Nanobody design against a ChsH2 OB-fold protein

The target is a ChsH2 C-terminal OB-fold domain-containing protein from Alphaproteobacteria.

Target sequence: MKRPVQENLFEEGPPPRLLGSRCRETGELFYPVQAMNPVTHREGTMEQVALPSTGVLLNFSRIARAAPGLPSPFAIGIIALDGGPTLTAQLTDWQDVDLRTGMPVEMTLGCVRTEPDGTSLIGPQYRPAGGSRT

Starting nanobody, numbered sequentially like the target: DVQLVESGGGLVQPGGSLRLSCAASESILKINIMAWYRQGPGEQRELVAVITGNGISGYADSVKGRFTISRDNAKNMVYLLMSNLRPEDTAVYYCNRIRSTPWGQGTQVTVSS

A model of the two together, with the target as the first chain:
């Protein structure tokens, strides 16, 4: 059985994208979806948007021995989305790649955790982007 | 259209320090990711450091622990503090938004005894 790790977190695509907010007054993007602008504190200025599916890897950690239900080996990264916010997410397709800061990454959906009853929780993962895009 | 002007380069001995500056023609508050790149003789341009609008930074392995990127949104400035410079850091240094064009003139850093 599969279900999303969290409701209203992403859209499936193609390409899959995280859901967030854009302030109509400032143009600033936020993740996750926000009801009020957390910088200006004004209500009524936020609209839900799909965030860019691509970004850059700012930093990462590899964990050889993950907790039960997580992928093993496991990697997590800090991602700065191309037009938007910074977030932490699992990495995938990384083991045969020399991970580096500034590396382009792209979102995919996959199993981020398996529950004890065997349920797969589907969520956002980021992988090295194929070929350079400029 | 934001214009970016690099400065602060020069000739320095190995082990020395320099601070590069990047002046923007208009507000950089909404520019999420600013970066420093460099291009050495006969080499391709490579990313050196990145910084987000809220100050989260990342570095190429070759400069970790020696270089510090910072930004001053009030002054529309991005900086690169370079310490413990080595001859292999010799390059033209460029400031830009991440993965963006066009490039400015850059500022030459030469590390030589």
């Amino acid at each position: 059985m599969k279900r999303p790790v969290q409701e209203n977190l992403f859209e499936e695509g193609p390409p899959p994208r995280l859901l967030g907010s854009r302030c109509r007054e400032t143009g600033e993007l936020f993740y996750p979806v926000q009801a009020m602008n957390p910088v200006t504190h004004r209500e009524g200025t936020m609209e839900q948007v799909a965030l860019p599916s691509t970004g850059v890897l700012l930093n990462f950690s590899r964990i050889a021995r993950a907790a039960p239900g997580l992928p093993s080996p496991f990697a997590i990264g800090i991602i700065a989305l191309d037009g938007g916010p910074t977030l932490t997410a699992q990495l995938t397709d990384w083991q045969d790649v020399d991970l580096r800061t500034g590396m382009p990454v792209e979102m995919t959906l996959g199993c981020v955790r398996t529950e004890p009853d065997g349920t797969s929780l589907i969520g956002p993962q980021y992988r090295p982007a194929g070929g350079s895009r400029t | 259209d934001v214009q970016l002007v690099e400065s602060g380069g020069g000739l320095v001995q190995p082990g020395g320090s320099l601070r590069l500056s990047c002046a923007a023609s208009e507000s950089i508050l909404k520019i999420n990711i600013m970066a420093w790149y460099r291009q050495g003789p006969g080499e391709q341009r490579e990313l050196v450091a990145v910084i987000t609008g809220n100050g989260i930074s990342g570095y190429a392995d070759s400069v970790k622990g020696r270089f510090t990127i910072s930004r001053d949104n009030a002054k529309n400035m991005v900086y690169l503090l370079m310490s413990n410079l080595r001859p292999e850091d010799t390059a033209v240094y460029y400031c830009n938004r991440i993965r963006s064009t066009p490039w400015g003139q850059g500022t030459q850093v030469t590390v030589s005894s």

All structures and binding effects here are computed and would need confirming by experiment.

What does G58L+Y59I+I98E do to the binder's interaction with the target? It is predicted to loosen it. The candidate alters CDR2 and adds a charge to CDR3, but neither it nor the starting design docks reliably, so contacts cannot explain the loss. The starting design remains the template, the best design so far.

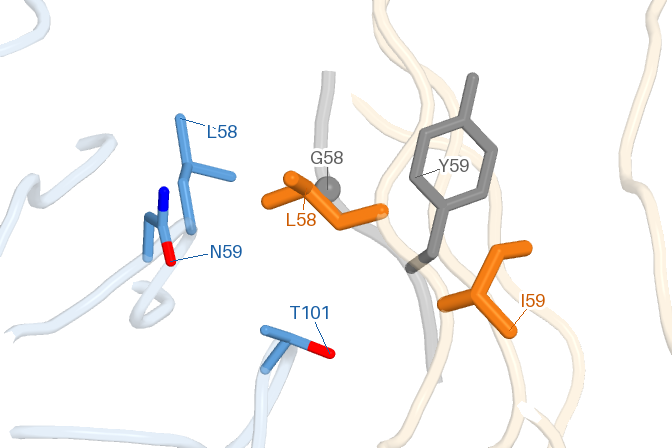
G58L and Y59I near target L58, N59 and T101, with old side chains gray, new ones orange and target residues blue. Only one of the repeated predictions is pictured each time, with dashes for its possible hydrogen bonds; a bond that most other predictions lack is treated as absent in the text.

Is K30V+T52V+G58R+R99K expected to keep, gain or lose binding? It is likely to lose binding. These changes span all three binding loops and again yield no trustworthy pose to interpret. The template stays.

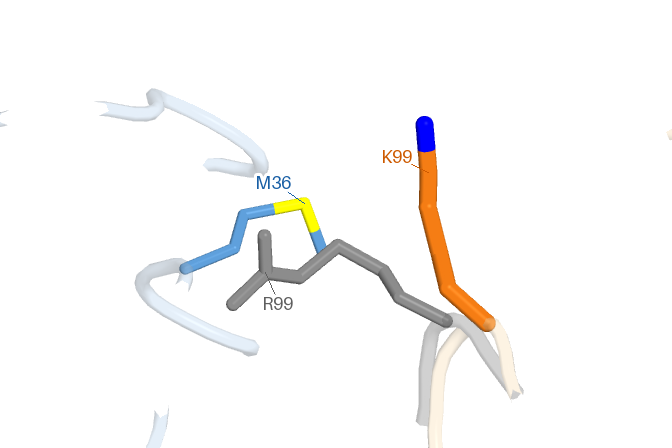
R99K near target M36, with the old binder laid onto the new pose.

Does N32G+T52I+I56K reduce the binder's affinity? Yes, predicted affinity falls. CDR1 loses a polar side chain and CDR2 gains a branched hydrocarbon and a positive charge. With the docking still uncertain, the cause is unclear, and none is kept.

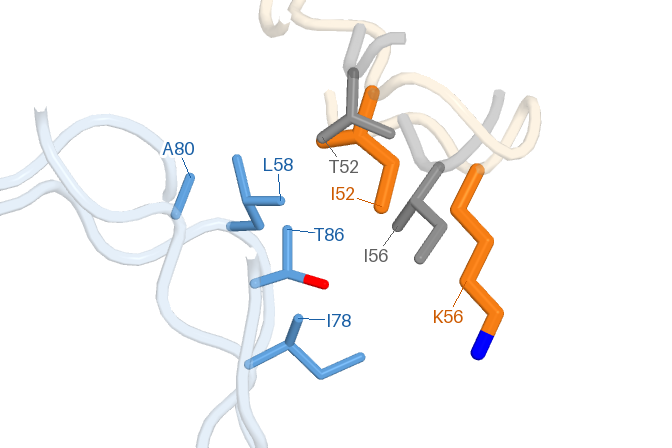
T52I and I56K with target L58, I78, A80 and T86.

Does Y59L+R99H make the binder stick better? Yes, it improves predicted binding, and a credible pose appears. Binder L59 in CDR2 hydrogen-bonds through its backbone to target T101, while H99 in CDR3 hydrogen-bonds to the backbone of target G102. These neighboring anchors may settle the binder together. This candidate becomes the template.

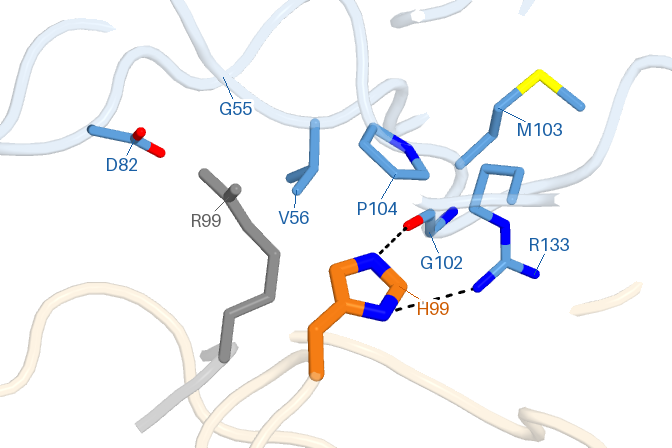
R99H with target V56, D82, G102 and P104.

What does I31F+G53P do to the interaction? It loosens it in the model, and the pose becomes unreliable. Neither binder position had a lasting target contact. Proline restricts a backbone that glycine leaves flexible, so it may distort CDR2, though the changes are not separated. The template stands.

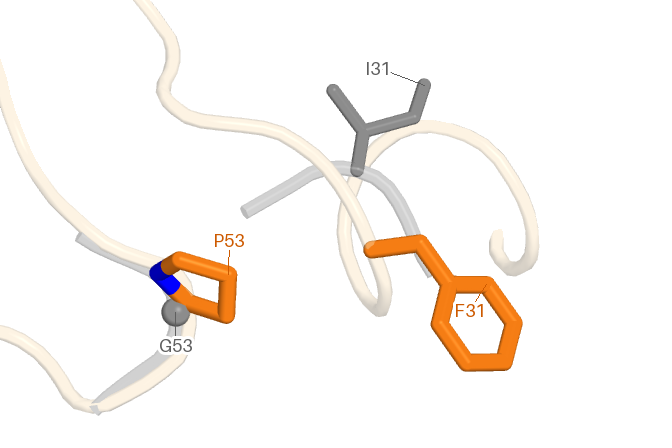
I31F and G53P, with the candidate laid onto the template's pose.

Should we expect K30R+G53P+N54D to keep, gain or lose binding? A loss is likely. None of these binder positions touched the target steadily, yet the docking becomes uncertain. G53P is shared with the previous candidate, adding to the suspicion that CDR2 needs its glycine. Nothing is kept.

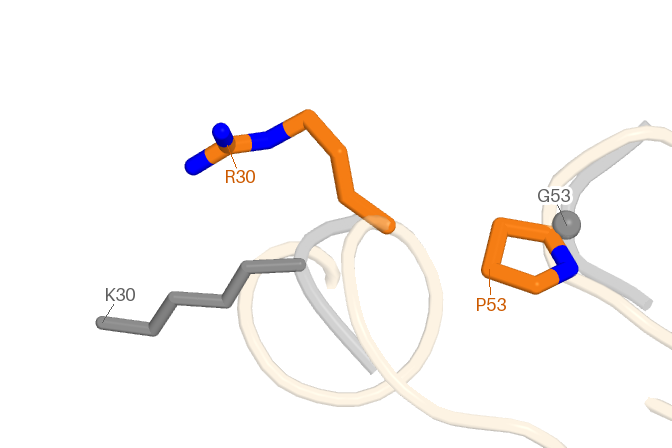
K30R and G53P, with the candidate laid onto the template's pose.

Does N32W+I56Y lower affinity? Yes, computed affinity drops, with no dependable pose. Binder N32 had hydrogen-bonded to the backbone of target L81, and binder I56 had rested against target L58 and T86. Large aromatic rings could disrupt either fit. The template is unchanged.

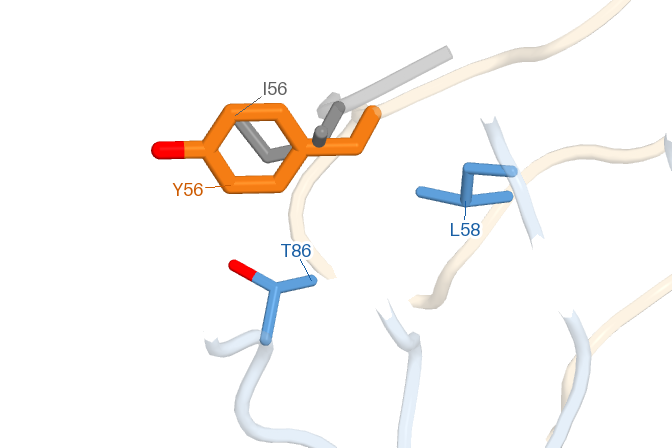
I56Y with target L58 and T86.

Would N32V+G58D+I98L help the binder hold on? No, predicted binding is much worse, and the pose is lost. Valine at binder 32 has no side-chain group to hydrogen-bond with target L81. Binder G58 had grazed target L58 and T101, where aspartate may be hard to accommodate, and binder I98 had brushed target V56. Any of the three could contribute, and all are dropped.

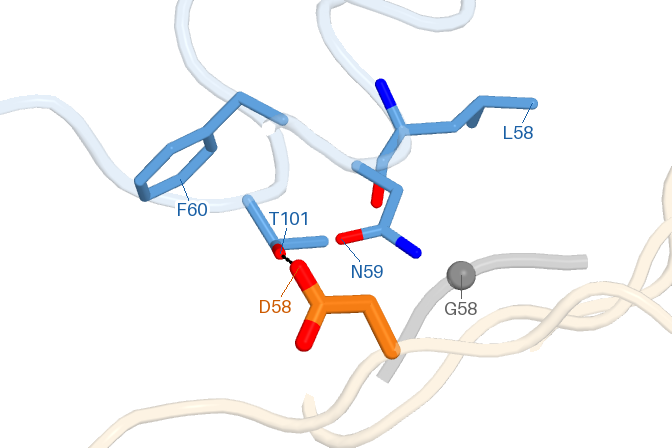
G58D with target L58, N59, F60 and T101.

How does I31F+T52A+N54D+S57A affect the interaction? It tightens it greatly in the model. Binder F31 lies against target G27 and E28, and D54 hydrogen-bonds to target T86, both from positions that had no steady contact. Binder T52 had pressed on target L58, whereas the smaller A52 only skims target L58, A80 and T86. Binder A57, like the serine, just brushes L58. Elsewhere, binder V50 gains packing on target L58 and binder L47 loses it on target G102.

No single change can take the credit, but I31F and N54D both fared poorly alongside G53P, which further implicates the proline. This is the new template.

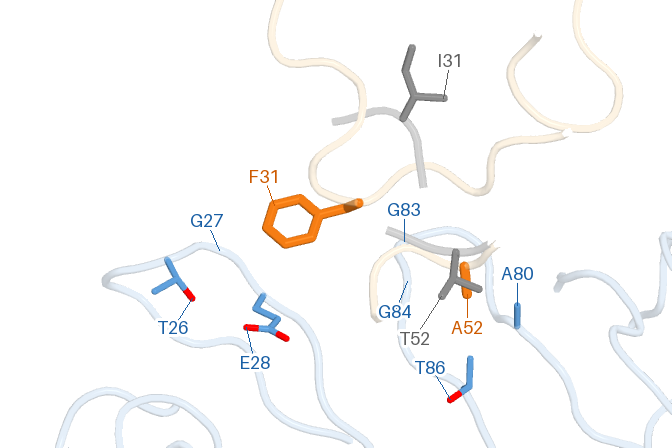
T52A and I31F with target G27, E28, A80 and T86.

Is F31Y+I33T+D54Q likely to keep, gain or lose binding? It is likely to keep it. Binder Y31 still lies against target E28, though no longer G27. Binder T33 meets target V56 and A80 more lightly than isoleucine did. Q54 preserves the hydrogen bond to target T86, suggesting that a negative charge is unnecessary there. Without a clear gain, the template stays.

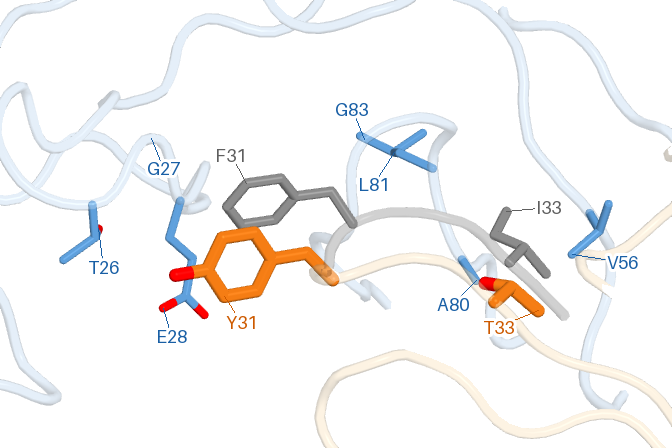
F31Y and I33T with target G27, E28, V56 and A80.

Does A52T+G53Q weaken affinity? Yes, predicted affinity falls sharply, and the docking is no longer reliable. Binder A52 had sat lightly against target L58, A80 and T86, while G53 had no steady contact. An earlier template docked with threonine at 52, so losing the glycine is the likelier cause, although threonine might crowd the revised loop. Neither is kept.

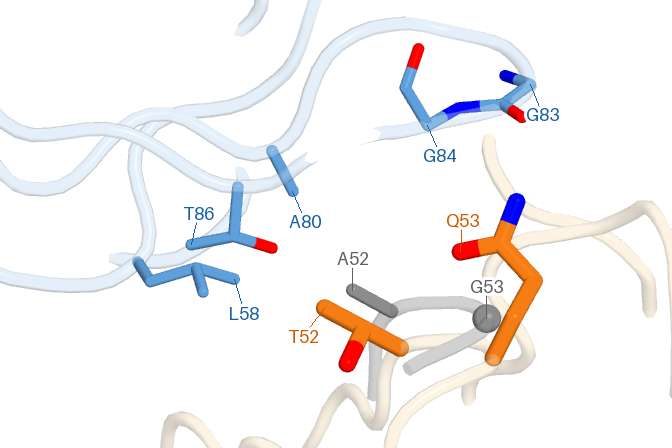
A52T and G53Q with target L58, A80, G83 and T86.

Does L29F+K30R+I33V give the binder a better grip? Yes, modelled binding improves. Binder 29 still has no steady target contact, and R30 grazes target T26 as lysine did. Binder I33 had packed against target V56 and A80, while V33 only brushes target L58 and A80. These contacts do not explain the gain, which might come from the shape of CDR1. All three enter the template.

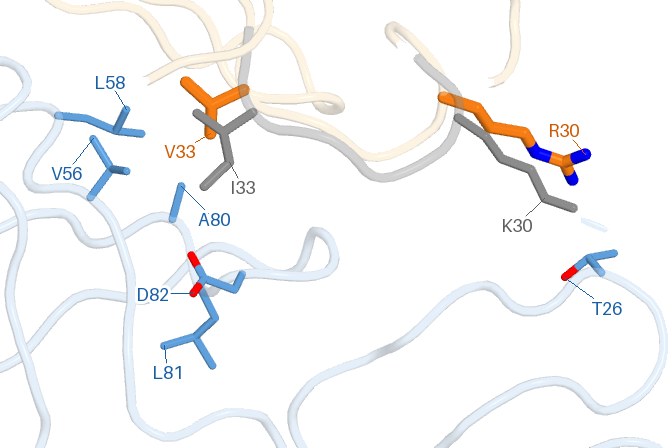
I33V and K30R with target T26, V56, L58 and A80.

What does R30L+L59H do to the interaction? It is predicted to loosen it greatly. Binder 30 loses its light touch on target T26. Binder H59 retains the backbone hydrogen bond to target T101, but binder D54 stops packing against target T86. That distant loss suggests a shifted fit, which either change could cause. The template holds.

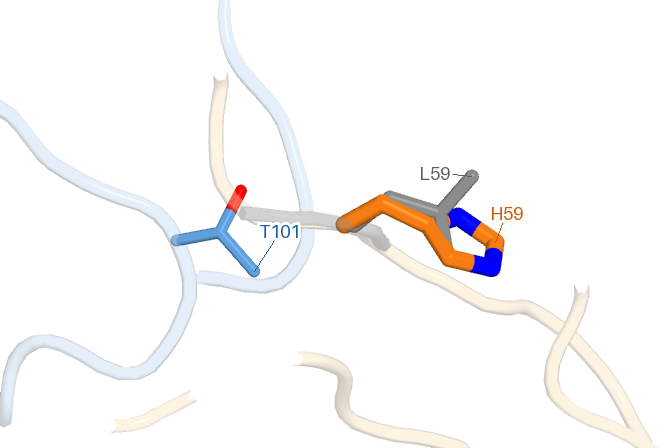
L59H beside target T101.

Would F31Y+V33L keep, gain or lose binding? It is expected to lose a great deal, along with any dependable pose. Binder F31 had covered target G27 and E28, and V33 had skimmed target L58 and A80. Tyrosine at 31 was tolerated in an earlier combination, so suspicion falls on leucine, which lacks the beta branch of isoleucine, threonine and valine. Both are discarded.

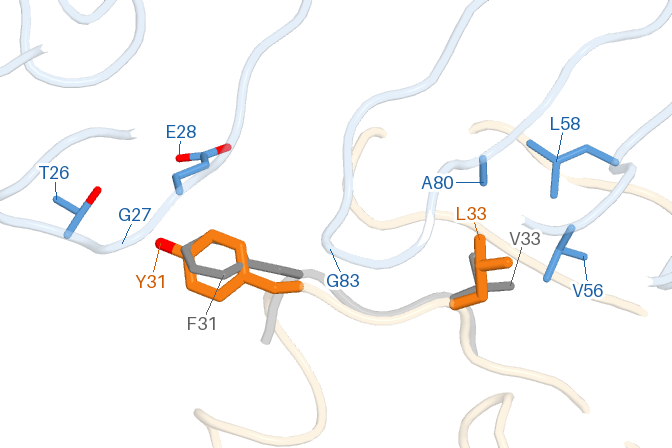
F31Y and V33L near target G27, E28, L58 and A80, with the candidate laid onto the template's pose.

Does F31I+V33I+H99R reduce affinity? Yes, affinity is predicted to decrease as these three starting residues return. Binder 31 trades target G27 and E28 for G83, and binder I33 packs against target V56 and A80 again. Binder R99 keeps histidine's packing on target P104 but exchanges the hydrogen bond to target G102 for a salt bridge with target D82. The new contacts apparently do not repay the lost ones, and the template stays.

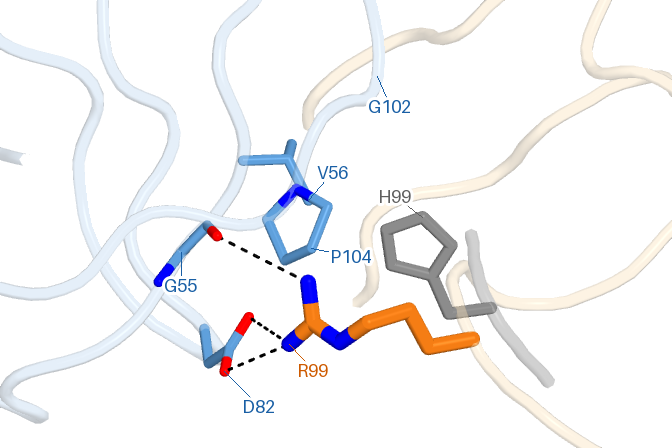
H99R with target D82, G102 and P104.

Does V50I+A52S+A57S make the binder stick better? No, computed binding is much worse. Binder I50 reaches target V56 as well as L58, and both serines keep the alanines' light contacts. However, binder D54 loses its packing on target T86, and H99 loses its hydrogen bond to target G102. Extra bulk or polarity near target L58 may nudge the binder off these anchors. The changes are not kept.

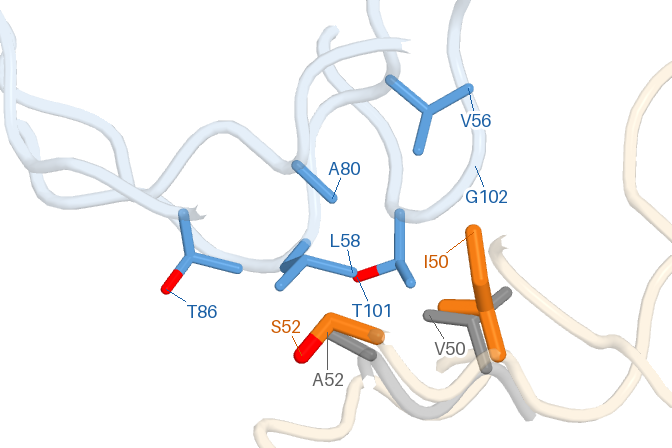
V50I and A52S with target V56, L58, A80 and T86.

The best design overall combines Y59L+R99H, I31F+T52A+N54D+S57A and L29F+K30R+I33V. It has a confidently modelled interface and is predicted to bind far better than the starting nanobody.

Final sequence: DVQLVESGGGLVQPGGSLRLSCAASESIFRFNVMAWYRQGPGEQRELVAVIAGDGIAGLADSVKGRFTISRDNAKNMVYLLMSNLRPEDTAVYYCNRIHSTPWGQGTQVTVSS

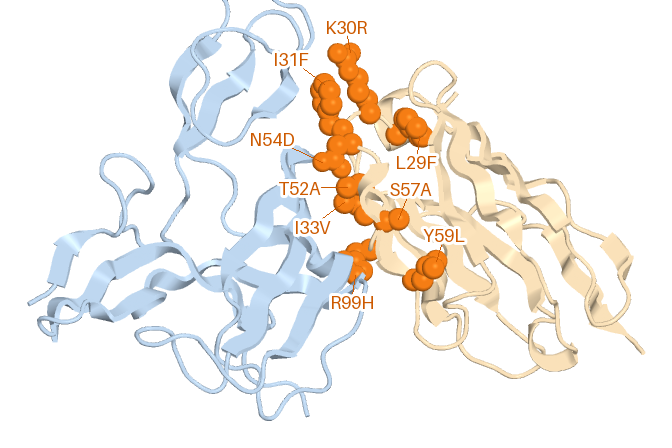
The final complex, with the target pale blue, the binder pale orange and side chains that differ from the start as orange spheres.

For this target, the predictions favor compact hydrophobic side chains against its strands: binder V50 on target L58, binder I56 on target L58 and I78, and binder I98 on target V56. They also favor an aromatic ring at binder 31, with phenylalanine covering target G27 and E28, and alanines at binder 52 and 57.

Hydrogen bonds surround this patch. Binder 54 needs a polar partner for target T86, either aspartate or glutamine. Binder L59 bonds through its backbone to target T101, against which framework L47 also packs. Binder H99 bonds to the backbone of target G102 and rests on target P104.

The predictions discourage replacing binder N32, G53 or G58, placing leucine at 33, or enlarging 50 and 56. Because every candidate carries several changes, these remain inferences. Added contacts do not appear worthwhile when the existing anchors are lost.